Mutational analysis of a nanobody designed against an McjB domain protein

Target sequence: MFIPLRPGLYHRQLGADHIFFDLPADRYFLLPPKYVRTWERYLTDKASHSDLSRLRDWNLIARGNVEGRSTDLPPRTPTSSLFDTSFAGVSFASAAWTIWVQRRARGDLRRRGIYRIVQQLERDGLASLSCDDGVASDVTVAFRAGRRYVSAADQCLVRGIAMKRMLARRGCSALLVFGVTMPFSAHCWVQAGESVLTDPLDVICRYQPIFSV

Starting nanobody (VHH) sequence: EVQLLESGGGLVQPGGSLRLSCAASGFTFSDSVMSWVRQAPGKGPEWVSGILDDGDDTYYARSVKGRFTISRDNSKNTLYLQMNSLRAEDTAVYYCARTEGEILLLSPGHLFDYRGQGTLVTVSS

In silico complex, binder last:
Amino acid sequence: MFIPLRPGLYHRQLGADHIFFDLPADRYFLLPPKYVRTWERYLTDKASHSDLSRLRDWNLIARGNVEGRSTDLPPRTPTSSLFDTSFAGVSFASAAWTIWVQRRARGDLRRRGIYRIVQQLERDGLASLSCDDGVASDVTVAFRAGRRYVSAADQCLVRGIAMKRMLARRGCSALLVFGVTMPFSAHCWVQAGESVLTDPLDVICRYQPIFSV
Amino acid sequence: EVQLLESGGGLVQPGGSLRLSCAASGFTFSDSVMSWVRQAPGKGPEWVSGILDDGDDTYYARSVKGRFTISRDNSKNTLYLQMNSLRAEDTAVYYCARTEGEILLLSPGHLFDYRGQGTLVTVSS
């Protein structure tokens, strides 16, 4: 009998630590060590009825009729970053456009929250899984150029949402990836195939994916 | 009624140290998972550190690991944060927070209703 995680809950094991991302609640949490054995029995299909009752009480597994978990493959391990490549000239108009789409994404995020944005990104996803390297490079360069005119306090999430939307408008399929590490840090980035578009590669290599859209 | 009172903040030079305290009342402190959360000017809240009810298991955000030490004294209902090697980016209002339930939140989400007024830490050269 398979009882999935509750909808919108994602899990990643990092060594002895179990980190969860609760997308509807927009939060990460750690499972305390005293609950780990129950959780690991669930992961290995060895959970008793008592174990399942505890997992429901902790609100980790589904309580009723829900769709099974996604069978999505993890994102490919990145091997390069277009953010790291030589900067080419970019038009002022392209840079200004990235600033505008980021401001729009920030407003959307504040009004609707991450869960509804992710649902929209899933619905608006492209049938094609490809992204033209020229398009990916152009968008990356434009975002780098516009970065000077956007506050350093801006969150990686706003940039990621904006870039994914801009790439989709140009027929380019890219993932917004959420990653975690221990000691705890969370980050998100945009990835087309094996290329990172938003960050240096050495920054991204420290994180393990927990969710992508 | 749950009450959390943070203290120990102040102005300090980069590389300096401060020790924050949080006095807790209105709940069974020794049964609670406790955290420090900070909020820099113009930014959202950031989880800093957490400690389980027994005091033996401690967790830190990557940005503070090796510089900050969380501890608790259950006999005094007090939570502590020793902050060493302070940097300008550590400037924030620091809050102690009680986690509802027995899970350790790694991002504060909707839990600021279970925190005090905070104590300001300013790191400036």

The target is a Sphingopyxis protein containing a microcin J25-processing protein McjB C-terminal domain. The nanobody's CDR3 loop runs along target strand residues R27 to L30 and reaches K34 and Y35 in the adjoining helix. Y59 of CDR2 rests on target L30, while framework residues meet target P183 to S185. Both chains are numbered sequentially, without an antibody numbering scheme.

All structures and binding effects are computational predictions that only experiments could confirm. Each variant is built on and compared with the reference, the best design so far, which is initially the starting sequence.

Combining L52V in CDR2 with H110M in CDR3 gives a large predicted loss. In the reference, L52 grazes target P32 and P33, and H110 grazes target A25. The variant cannot be placed reliably on the target, and these light contacts do not reveal which mutation is responsible.

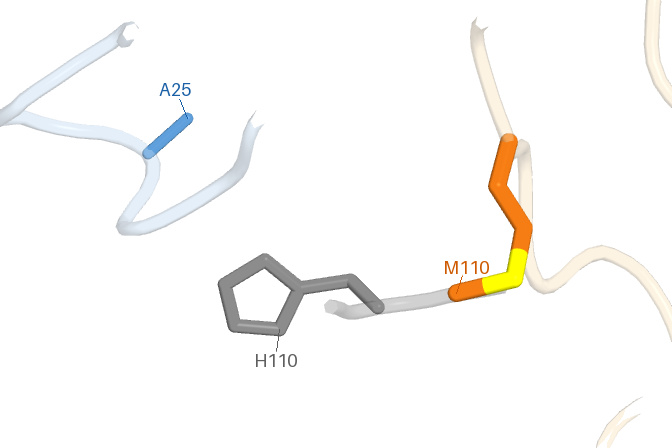
H110M near target A25, with the variant overlaid on the reference pose, the old side chain in gray, the new one in orange and the target in blue. These views use one predicted model apiece and draw its polar contacts as dashes; the text counts only contacts that most of the models share.

The CDR3 mutation S107Q ranks far worse. The serine hydrogen-bonds to the backbone of target Y28, whereas the glutamine variant has no dependable binding pose. Glutamine can also form hydrogen bonds, but it may be too long for a position so near the strand.

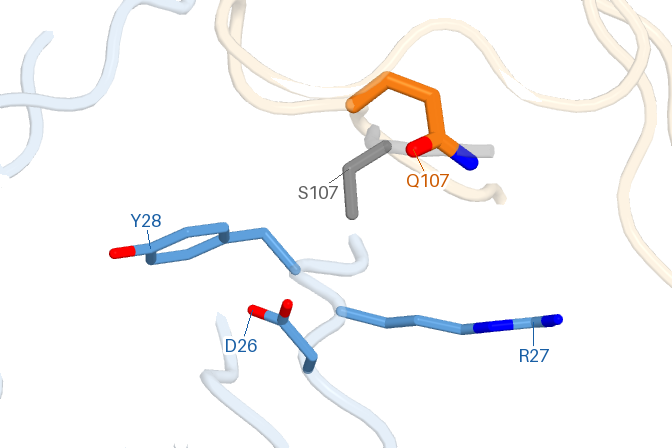
S107Q with target D26, R27 and Y28.

With E102D and L104F together in CDR3, predicted binding is much weaker. E102 forms a salt bridge with target K34 and both hydrogen-bonds to and lies against Y35. L104 meets target L30 through a backbone hydrogen bond and packing. The variant yields no convincing complex, and the effects of the shorter acid and the bulkier ring cannot be separated here.

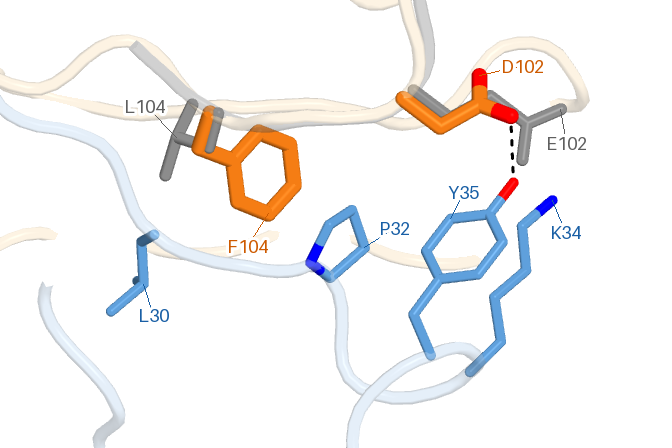
L104F and E102D with target L30, P32, K34 and Y35.

S107M is far less likely to bind, by the model. Methionine lacks the hydroxyl that bonds to the backbone of target Y28, and no reliable pose emerges. A polar and a nonpolar replacement now fare alike, suggesting that size matters.

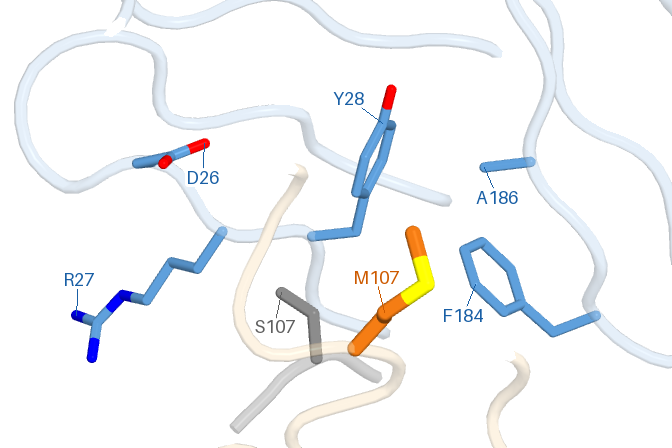
S107M with target D26 to Y28, F184 and A186.

L111G, in CDR3, ranks better and becomes the reference. The leucine has no consistent contact with the target, and the glycine only brushes target R27. The contacts do not explain the gain, although glycine may let the loop settle more easily.

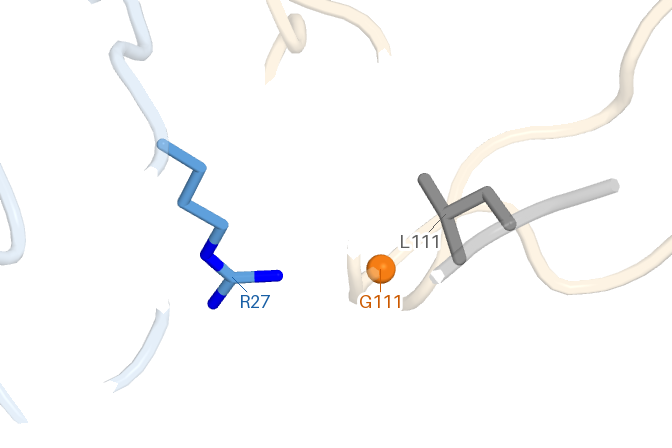
L111G near target R27, with the previous binder overlaid on the new pose.

Pairing E102D with L105I in CDR3 gives a predicted gain, and both mutations are carried forward. D102 retains the glutamate's interactions with target K34 and Y35, and I105 lies against target R27 as the leucine does. With the contacts unchanged, neither mutation can be credited alone. Aspartate is at least tolerated in this background, which points toward L104F as the cause of the earlier paired loss.

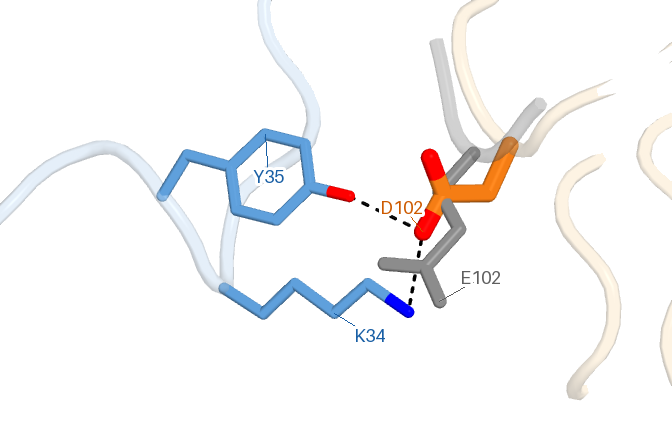
E102D with target K34 and Y35.

Predicted binding is weaker with I105M. Methionine still rests against target R27, but binder D102 loses its packing against target Y35. A branched side chain may hold this stretch of the loop more steadily than flexible methionine.

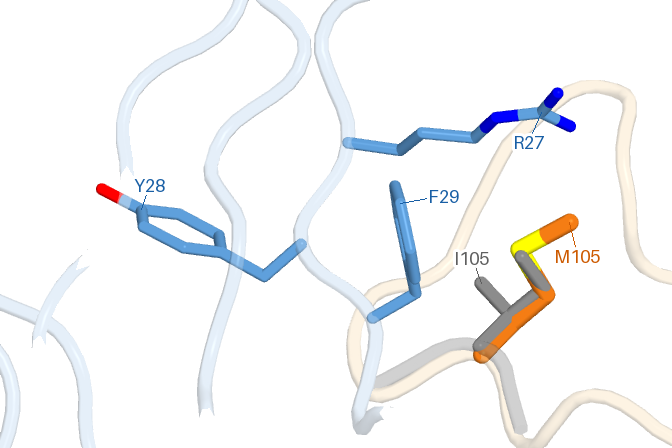
I105M with target R27, Y28 and F29.

S107R produces a large predicted loss. In the current reference, the serine makes only glancing contact with target D26, R27 and Y28, yet the arginine variant has no credible pose. Crowding is a plausible cause, perhaps compounded by repulsion from target R27.

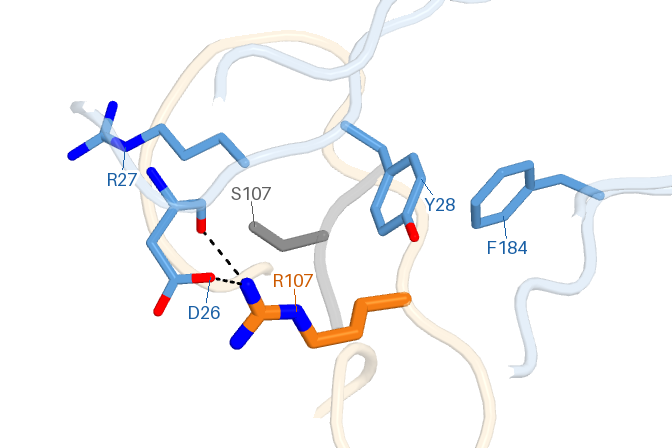
S107R with target D26 to Y28 and F184.

L104F on its own ranks far worse. The backbone hydrogen bond to target L30 survives, but the side chain exchanges its packing on L30 for contact with target P32, and binder D102 loses its salt bridge to target K34. The ring apparently does not fit where leucine sits, consistent with the earlier variant containing it.

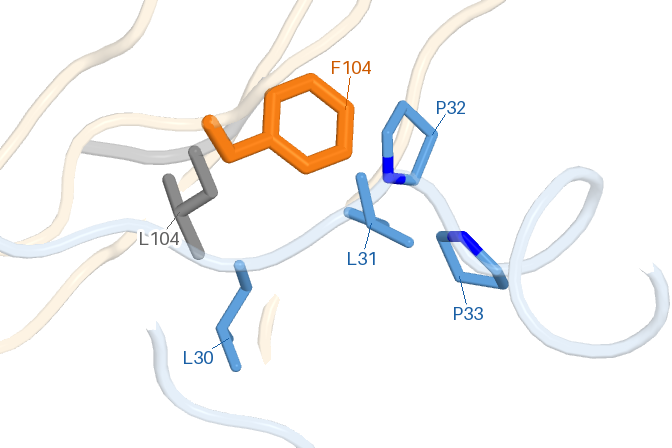
L104F with target L30 to P33.

The variant carrying Y59I and L104I is much less likely to bind, by the model. Both isoleucines keep contact with target L30, and I59 also reaches target M182, but framework residue Y60 loses its backbone hydrogen bond to target F184. Either mutation might disturb the backbone alignment, and the added hydrophobic contact does not appear to compensate.

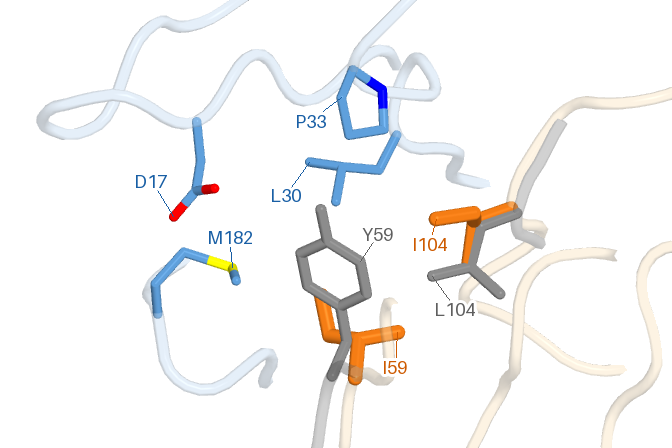
L104I and Y59I with target D17, L30, P33 and M182.

Y59V together with L106F makes predicted binding much weaker. In the reference, Y59 lies against target L30, while L106 nestles among target I19, Y28, F29, L30 and F184 and shares a backbone hydrogen bond with Y28. The variant's placement is uncertain. Phenylalanine may overfill this hydrophobic pocket, but removing the ring at position 59 could also contribute.

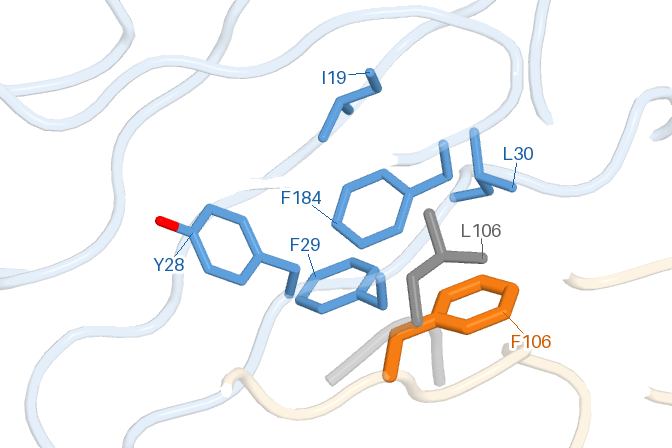
L106F with target I19, Y28 to L30 and F184.

The single mutation L106S ranks far worse. A small polar side chain replaces the leucine in that same pocket, and the model finds no dependable complex. Serine could in principle keep the backbone bond to target Y28, so lost hydrophobic packing is the likelier explanation.

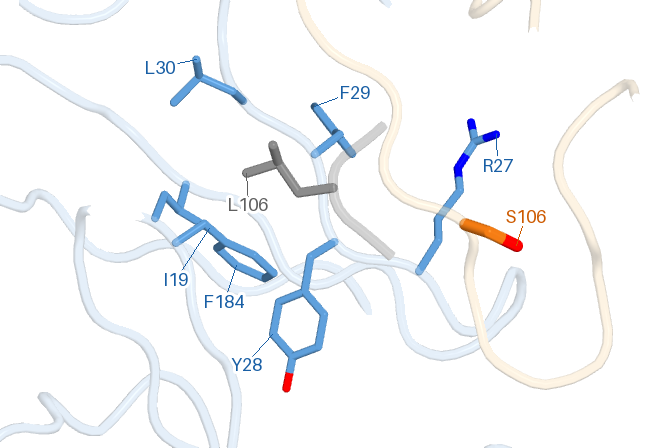
L106S overlaid on the reference pose, with target I19, R27 to L30 and F184.

For S107F, the predicted loss is large. Serine's light contact with target D26 to Y28 gives way to a complex that cannot be modelled with confidence. Glutamine, methionine, arginine and phenylalanine differ widely in chemistry but are all larger than serine, so limited space is the simplest inference.

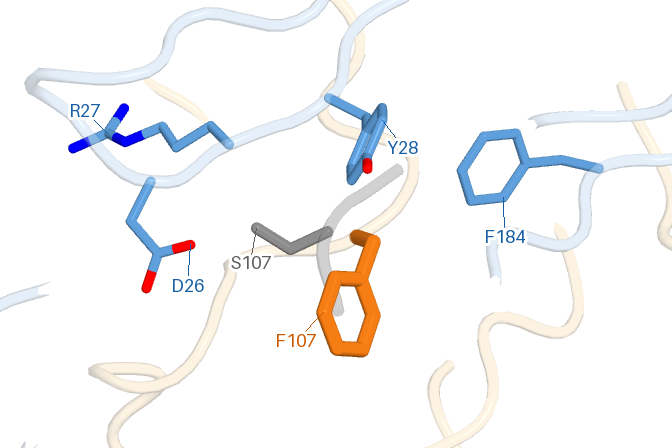
S107F with target D26 to Y28 and F184.

D102T combined with L106P ranks far worse. The binder shifts: T102 leaves target K34 and Y35 for F29, P32 and a hydrogen bond to the L30 backbone, while P106 is out of the pocket and only skims target D26 and R27. Binder I103 leaves target F29 and takes over the backbone bond to L30 from L104, which also loses its packing there. Binder L52 and D57 settle against target P32 and P33, respectively. Proline has no amide hydrogen to donate and could disrupt the strand pairing, though its effect is not isolated.

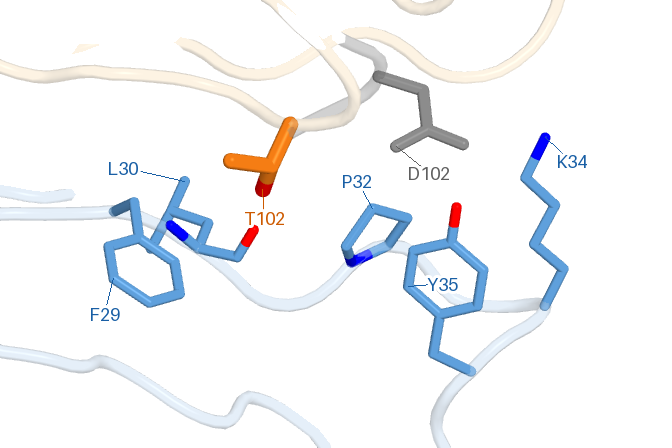
D102T with target F29, L30, P32, K34 and Y35.

Predicted binding is stronger with L52F, which joins the reference. Leucine contacts only target P33, whereas phenylalanine spans L31, P32 and P33. Binder D57, Y59 and D102 gain packing against target P33, M182 and P32, respectively, although D102 gives up its K34 salt bridge and Y35 packing. Aromatic rings often pack well against prolines, and fuller coverage of this loop appears to outweigh those losses.

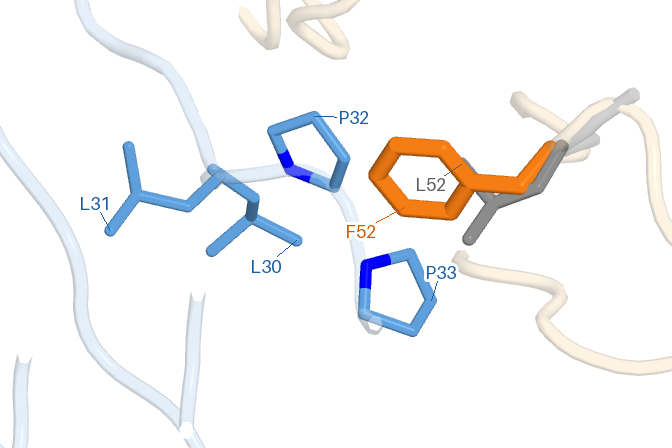
L52F with target L30 to P33.

L104E is far less likely to bind, by the model. Leucine packs against target L30 and pairs with its backbone, while the glutamate variant has no reliable pose. Burying a charge against this nonpolar surface is probably costly.

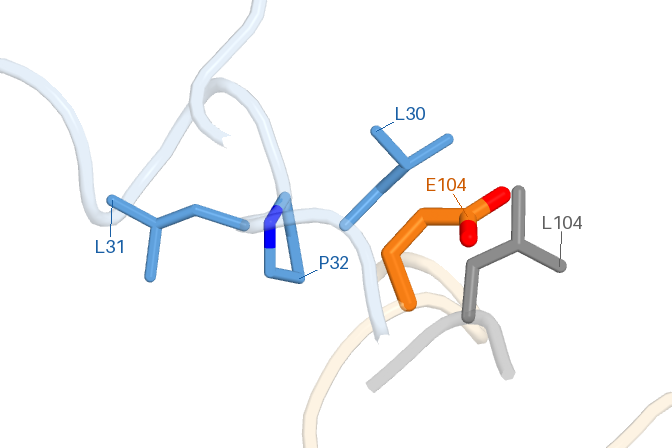
L104E with target L30, L31 and P32.

D102V leaves predicted binding essentially unchanged, and the reference keeps aspartate. Valine preserves the contact with target P32 and replaces the hydrogen bond to Y35 with packing. With F52 present, a negative charge at position 102 therefore seems dispensable.

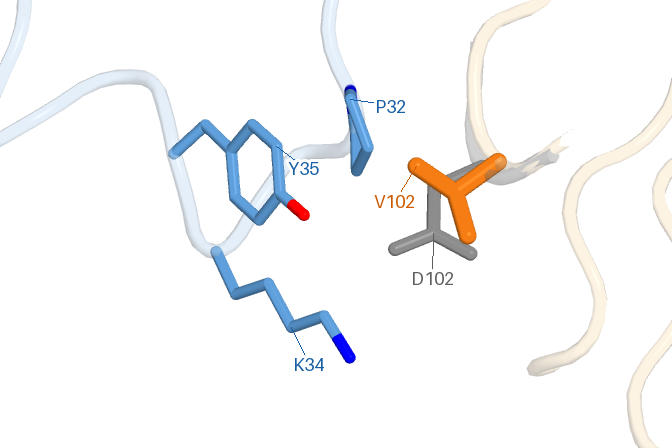
D102V with target P32, K34 and Y35.

F52R brings a large predicted loss. Arginine makes no lasting contact where phenylalanine covers target L31 to P33, and binder D57 and D102 lose their packing on the two prolines. The salt bridge from D102 to target K34 returns without rescuing the variant, suggesting that nonpolar coverage of the loop matters more.

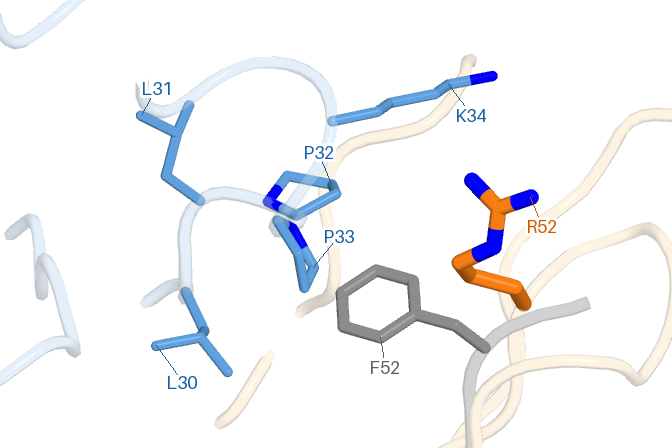
F52R with target L30 to K34.

The best design overall carries L52F, E102D, L105I and L111G. It ranks far better than the starting nanobody, and its interface is predicted with confidence.

Final sequence: EVQLLESGGGLVQPGGSLRLSCAASGFTFSDSVMSWVRQAPGKGPEWVSGIFDDGDDTYYARSVKGRFTISRDNSKNTLYLQMNSLRAEDTAVYYCARTEGDILILSPGHGFDYRGQGTLVTVSS

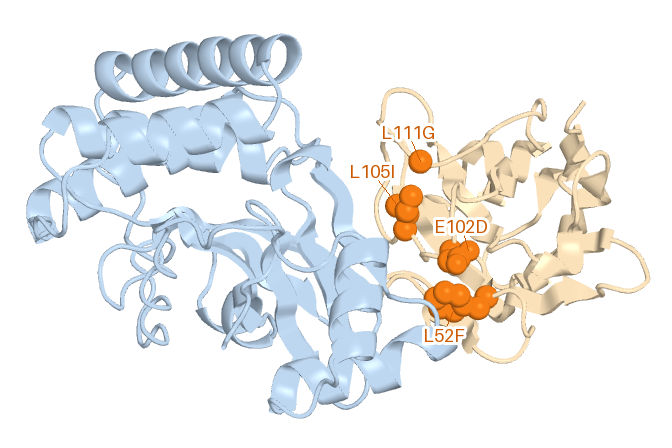
The final complex, with the target in pale blue, the binder in pale orange and side chains that differ from the start as orange spheres.

The predictions favor a binder whose CDR3 pairs with the target strand, through backbone hydrogen bonds from L104 to target L30 and from L106 to target Y28. Leucine is the preferred side chain among those tried at both positions, with L106 filling the hydrophobic site formed by target Y28 to L30 and F184. Alongside them, I103 covers target F29, isoleucine at 105 suits target R27 better than methionine does, and a small serine at 107 can bond to the Y28 backbone. Glycine ranks above leucine at 111, despite little direct contact.

Beyond the strand, the model favors an aromatic residue at binder position 52 over target L31 to P33, while position 102 then accepts either aspartate or valine. The best design also keeps Y59 against target L30 and M182, and framework residues W47, Y60, R62 and K65 against target P183 to S185, although none of these is tested alone. The predictions argue against large side chains at 107, a ring or negative charge at 104, a small polar residue at 106 and arginine at 52. Phenylalanine and proline at 106 also look unfavorable, on the less certain evidence of paired mutations.